# Reading the interface between a minibinder and a DUF2750 protein

The target is a DUF2750 domain-containing protein from Paenibacillaceae: MFEECMDALGDNTRIYSLDESVRVIARLVFSFPFTNWGSIDWNSVERKIAIHDVDEIRKLDEFENENELLIIWDEMNLPVVESTLEKILNHFDDVEAVGFNTWIVNMEMNKLIEISHDGRITFGKYDGN

The starting design is an 80-residue minibinder: LDEFFNGPSEDEILEKLRQILKKSGKYTDEEIDEMIKNARDDGQFPQLIATILRNVKGIDPKEEAAKGIGMLSLVKKVLK

The predicted pose of the binder on its target:
């Protein structure tokens, strides 16, 4: 699954070291409101959109200035991966298939897509001030 | 990634981990300083997380991984 995803995402993919990955995960946890169950507490996020179709993500103006995005899988031994929005959306099934929950987040950690294990997809903007 | 880790959030995270280690009562200030330095400078952030899980929280990361618990959930247990 992971290896197939890396093959699909191709040349623009950066695989983070363990140290880099844990640091990213720590910042993700610090920046967004996670429940005790390991998903985003969407009741705490005012600016959110339920996504029913991957093409809806393509229409979001919010990512127009984001060149690189981080993919974070809810798996113990998987690295954080950096890719582009275009590559992620073109291979969304491969990205979704790797882990239980999946988060796609911008470098500033204020815009996030959650792909829940039950297939729900939610986009949100959060400022933890 | 370099710009990502240069901000106050990394310093804030490390300071929180320092306070957790201090509150545990299990380490001298010198031991804590070394652990934080190694996490910051020598790529040992995962080892610091694992140490806190095992020795402060009583959570074996290998046992949790066998249950299917992911790294995010473990990091959340340390920080929250």

The site centres on a target helix running from L18 to F30, which offers nonpolar side chains alongside the charged D19, R23 and R27. Beside it lie the target loops F34–G38 and D74–M76.

All structures and binding effects described here are computed, not measured. Each variant is compared with the baseline, the best design up to that point.

## The target's loops and central helix

What does K80N do at the binder's C-terminus?

Prediction: Computed binding goes up. K80 has no stable partner, whereas the shorter, neutral asparagine hydrogen-bonds to target N36, a likely source of the gain. Binder L72 also reaches target G38, and binder K76 moves its hydrogen bond from the backbone of target T35 to that of F34. K80N joins the baseline.

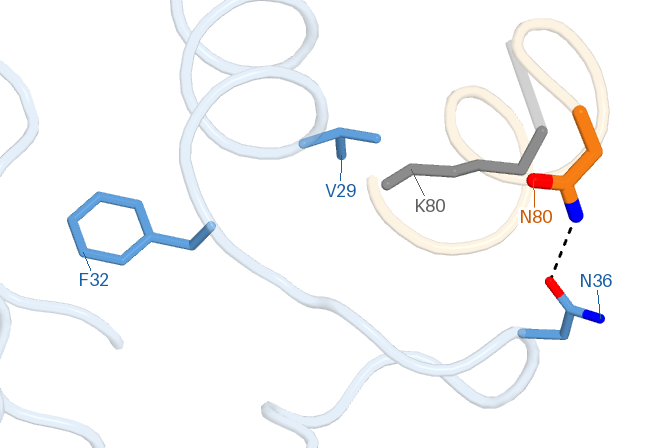
K80N near target V29, F32 and N36, with the old side chain gray, the new one orange and target residues blue. Only one of the repeated predictions is pictured each time, with dashes for its possible hydrogen bonds; only those that persist from model to model count as bonds in the text.

How does G70D, in the loop before binder helix 6, fare?

Prediction: It comes out behind. The glycine only grazes target D74, E75 and M76, while aspartate presses against D74 and E75, probably bringing like charges too close. Binder L72 also loses contact with target L28 and G38. G70 stays.

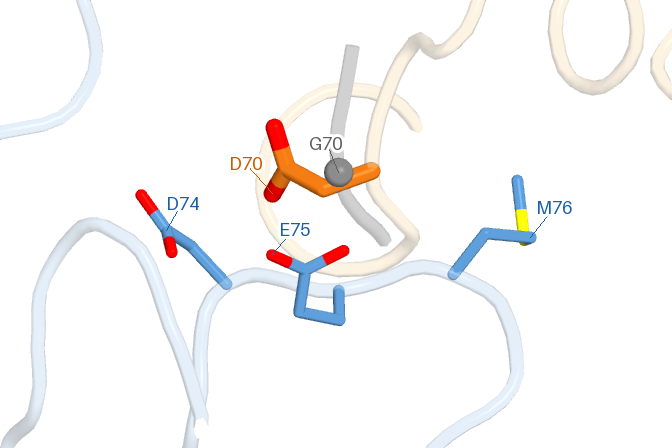
G70D beside target D74, E75 and M76.

What follows from I13Y in binder helix 2?

Prediction: Predicted binding is greatly reduced. Both side chains lie against target A26, R27 and F30, so the contacts do not explain the drop. A flat ring may fit this patch less well than a compact, branched side chain. I13 stays.

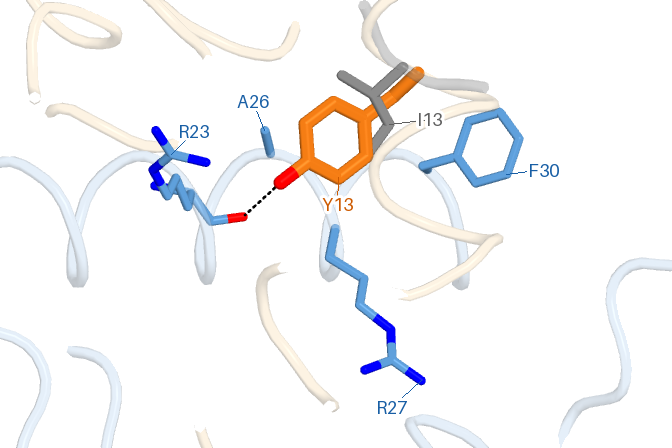
I13Y with target R23, A26, R27 and F30.

How does binder helix 4 respond to F45R?

Prediction: Computed binding goes down sharply. F45 rests on target V22, R23 and A26, and its backbone hydrogen-bonds to target D19. The arginine variant cannot be placed reliably, so its contacts are unknown, but a positive charge plausibly suits neither the nonpolar surface nor target R23. F45 is retained.

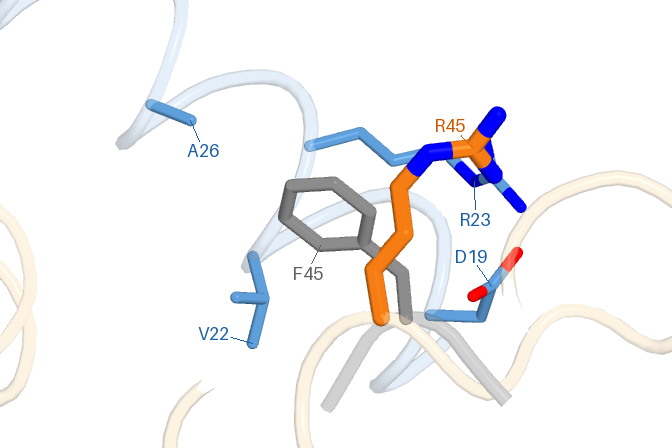
F45R laid onto the earlier design's pose, with target D19, V22, R23 and A26.

What is the effect of L74G in binder helix 6?

Prediction: The variant is far inferior by the score. Leucine makes a nonpolar contact with target M76 that glycine cannot supply. Binder M71 loses its own contact with that methionine, and binder L72 leaves target G38. Glycine may also loosen the helix. The baseline keeps L74.

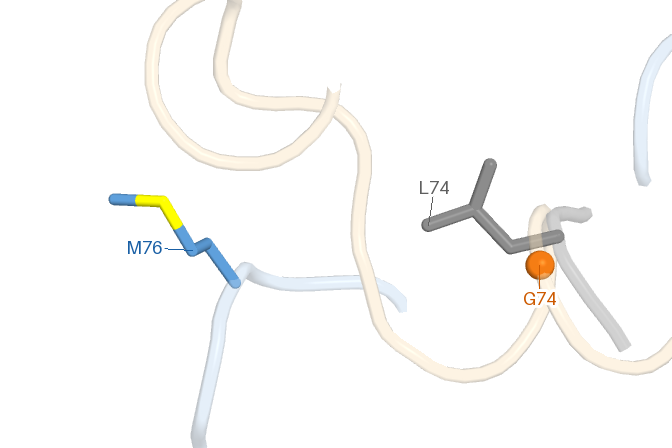
L74G next to target M76.

Where does F45L rank against the baseline?

Prediction: It comes out far behind and is dropped. Leucine preserves the backbone hydrogen bond to target D19 and the packing against V22 and R23, but does not reach A26. Nonpolar character alone seems insufficient without the ring's breadth.

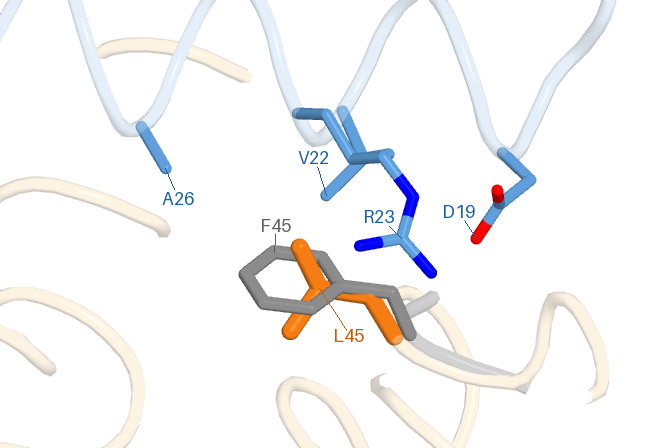
F45L with target D19, V22, R23 and A26.

What about F45N at the same position?

Prediction: This mutation is predicted to diminish binding severely. No trustworthy model of the complex emerges, although a small polar amide would presumably fail to cover target V22, R23 and A26 as phenylalanine does. F45 remains.

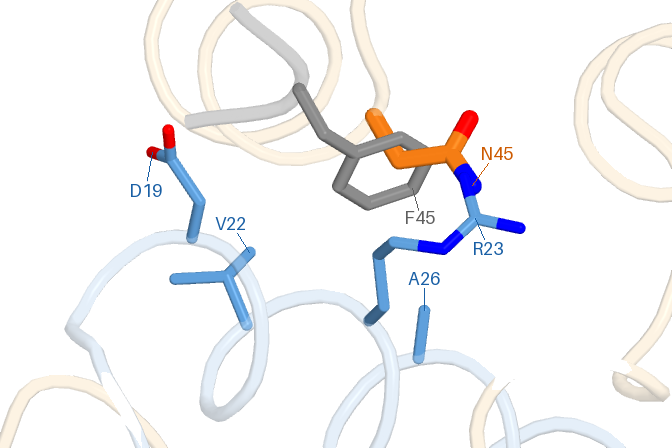
F45N with target D19, V22, R23 and A26.

How does I13W in binder helix 2 compare?

Prediction: Predicted binding is reduced. Tryptophan keeps isoleucine's partners and adds target R23, and binder N6 and Q44 gain hydrogen bonds to target R23 and D19, respectively. However, binder A39 loses its backbone bond to target R23, and binder F45 leaves target A26. The ring seems to fit at its neighbours' expense, and I13 stays.

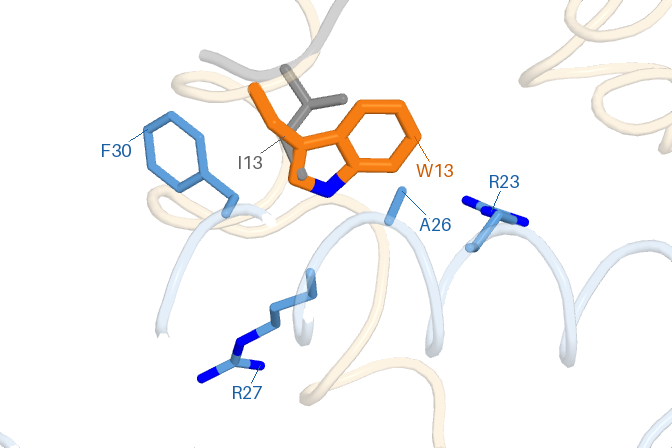
I13W among target R23, A26, R27 and F30.

## Binder helix 6 against the target's loops

What happens with S73T in binder helix 6?

Prediction: Predicted binding is improved. Serine merely brushes target W37, G38 and D74, whereas threonine hydrogen-bonds to D74 through both backbone and side chain. Its added methyl group may help hold the hydroxyl in a useful orientation. The baseline becomes K80N+S73T.

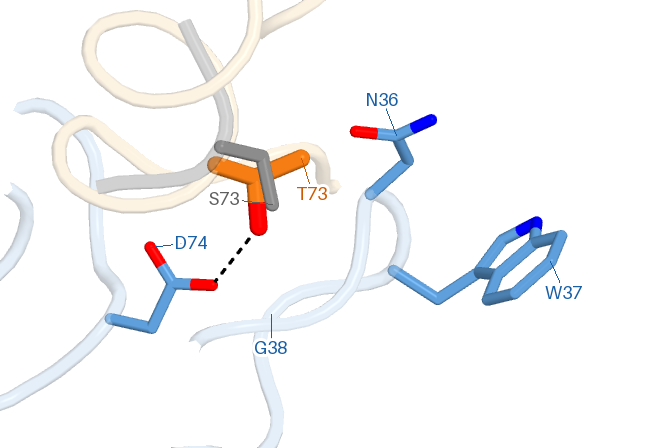
S73T with target N36, W37, G38 and D74.

What does K76T do one turn along that helix?

Prediction: It is predicted to boost binding. Threonine keeps lysine's packing against target V29 and F34, but hydrogen-bonds to the backbone of T35 instead of F34. Binder T73 now meets target W37, binder K77 bonds to the backbone of target N36, and binder L79 contacts target A26. The shorter side chain may let the helix settle more closely. The baseline becomes K80N+S73T+K76T.

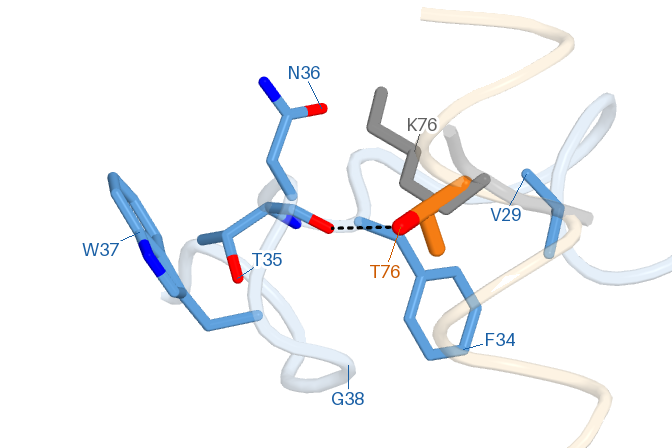
K76T with target V29, F34, T35, N36, W37 and G38.

## The rim and the central helix

How does F4R in binder helix 1 fare?

Prediction: Predicted binding is essentially unchanged. Phenylalanine lies against target R27, while arginine forms a salt bridge with target E82 but also approaches the positive R14. Attraction and repulsion may roughly cancel. F4 stays.

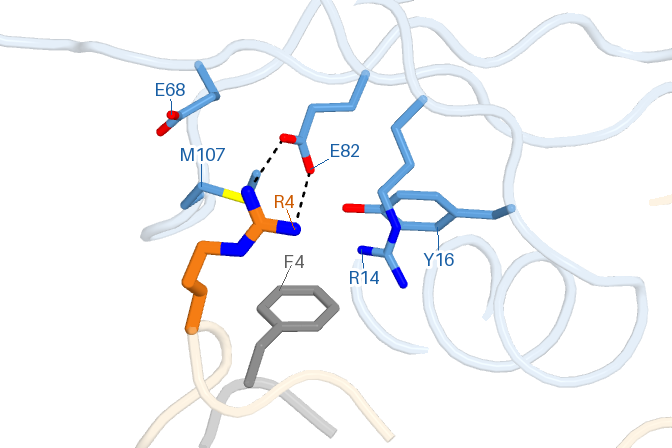
F4R, with the old binder laid onto the new pose, near target R14, Y16, E68, E82 and M107.

What comes of K77Y in binder helix 6?

Prediction: The variant is about level by the score. Lysine's hydrogen bond to the backbone of target N36 gives way to packing against that residue. This may offset losses nearby, including binder T73's contact with target W37 and binder T76's bond to target T35. K77 is kept.

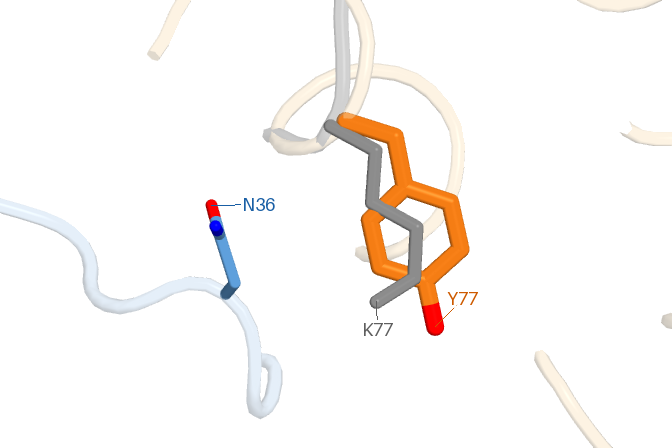
K77Y beside target N36.

Where does I13F in binder helix 2 rank?

Prediction: It is inferior by the score. Phenylalanine keeps target R27 and F30 but misses A26, and the backbones of binder A39 and R40 lose their hydrogen bonds to target R23. New packing by binder I49 and L79 apparently does not compensate. As with the other rings, shape is a plausible cause. I13 remains.

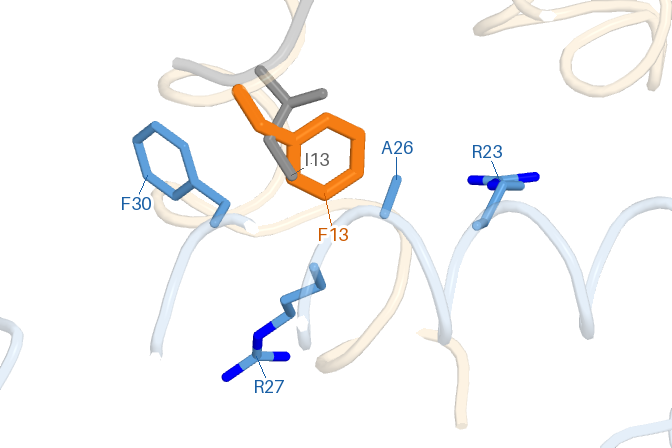
I13F with target R23, A26, R27 and F30.

What does G43N change in the loop before binder helix 4?

Prediction: Computed binding holds steady. Glycine scarcely reaches target D19, and asparagine rests against it without forming a hydrogen bond. Such a contact between polar groups probably adds little, and the mutation is not carried forward.

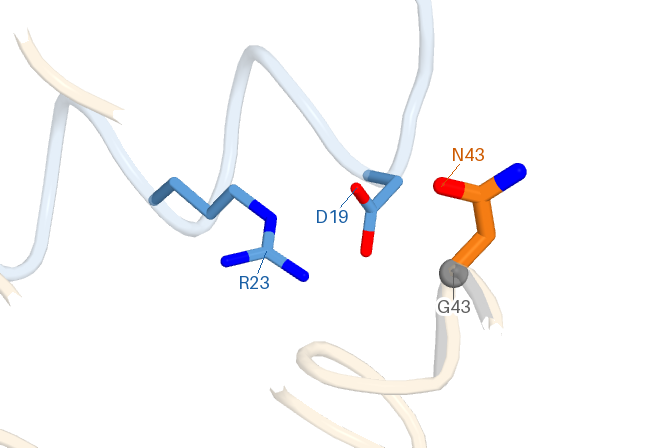
G43N near target D19 and R23.

How does L1N affect the binder's N-terminus?

Prediction: Predicted binding stays about the same. In the baseline, leucine touches target Y16, while asparagine finds no lasting partner. A contact at a potentially mobile chain end seems to matter little. L1 stays.

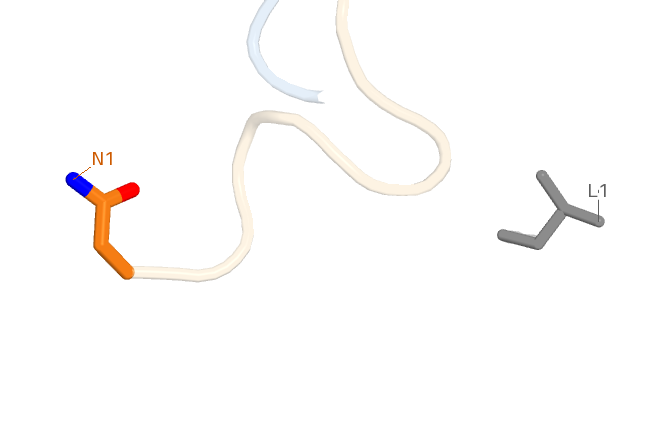
L1N, with the old binder laid onto the new pose and no target residue close enough to draw.

## Around the target's D74–M76 loop

What is the effect of L72V in binder helix 6?

Prediction: The variant roughly ties with the baseline. The smaller valine gives up target V29 and G38 but still meets I25, F34, D74 and W103, and keeps the backbone hydrogen bond to D74. The remaining packing appears sufficient, perhaps helped by a new contact between binder T76 and target N36. L72 is retained.

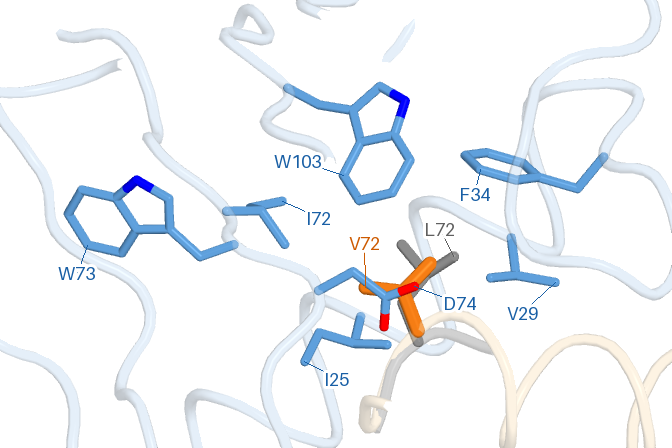
L72V among target I25, V29, F34, I72, W73, D74 and W103.

How does P61V in binder helix 5 compare?

Prediction: Computed binding hardly moves. Proline only skims target M76, while valine makes fuller contact. Binder A65, M71 and L74 already surround that methionine, so there may be little left to gain. P61 stays.

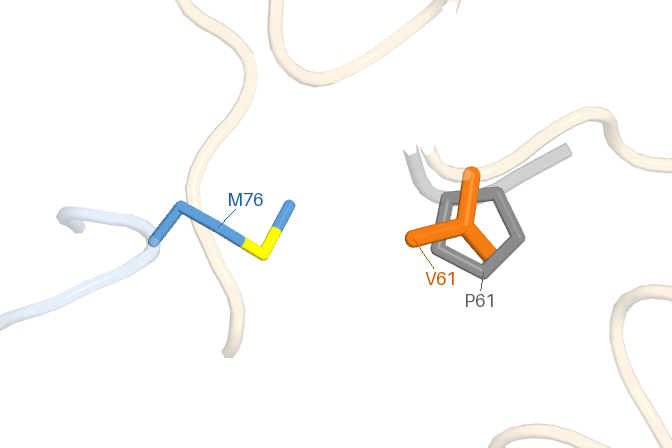
P61V beside target M76.

What does G70D do on the baseline that now includes S73T+K76T?

Prediction: Computed binding goes down steeply. Aspartate again turns glycine's faint contact into packing against target D74 and E75. This time binder M71 and L72 lose their backbone hydrogen bonds to target D74. Charge repulsion fits both results, and breaking these bonds may explain the larger penalty here. G70 is kept.

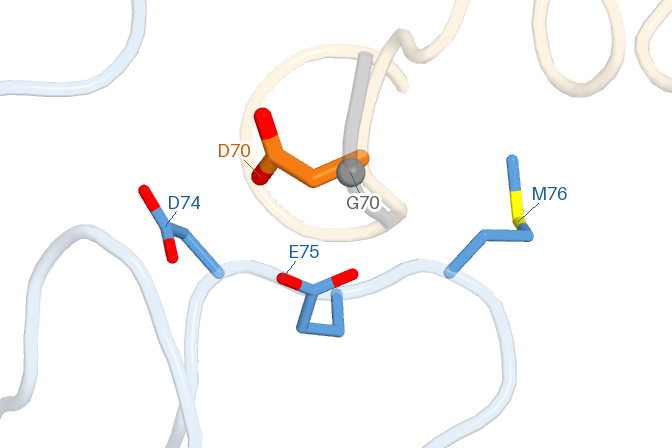
G70D with target D74, E75 and M76.

## The whole interface

The best design is K80N+S73T+K76T, which comes out far ahead of the start in the prediction and has a confidently modelled interface.

Its sequence is: LDEFFNGPSEDEILEKLRQILKKSGKYTDEEIDEMIKNARDDGQFPQLIATILRNVKGIDPKEEAAKGIGMLTLVTKVLN

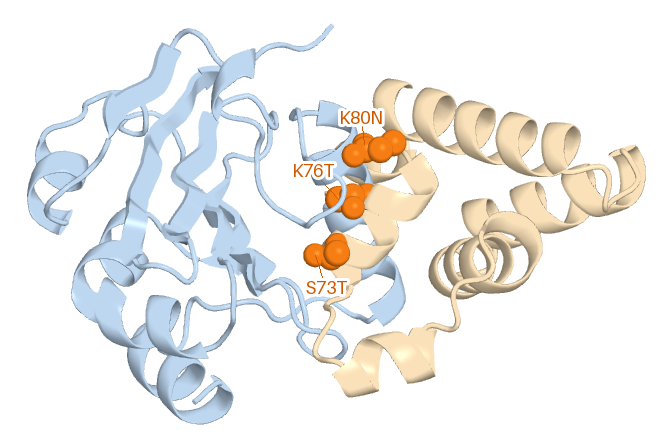
The final complex, with the target pale blue, the binder pale orange and the side chains of K80N+S73T+K76T as orange spheres.

The predictions favor a closely fitted nonpolar surface over the target's central helix. Binder position 45 does best with phenylalanine spanning target V22, R23 and A26, and position 13 with isoleucine against target A26, R27 and F30. Binder position 74 favors leucine against target M76, while position 72 accepts leucine or valine.

Along the target's loops, the predictions favor short, neutral hydrogen-bonding side chains: binder T73 for target D74, binder T76 for the backbone of target T35, and binder N80 for target N36. Binder positions 1, 4, 43, 61 and 77 tolerate the mutations tried, without benefit.

For predicted binding, the changes to avoid in the binder are an aromatic ring at 13, a smaller or charged replacement at 45, glycine at 74, and aspartate at 70 facing the target's acidic D74 and E75.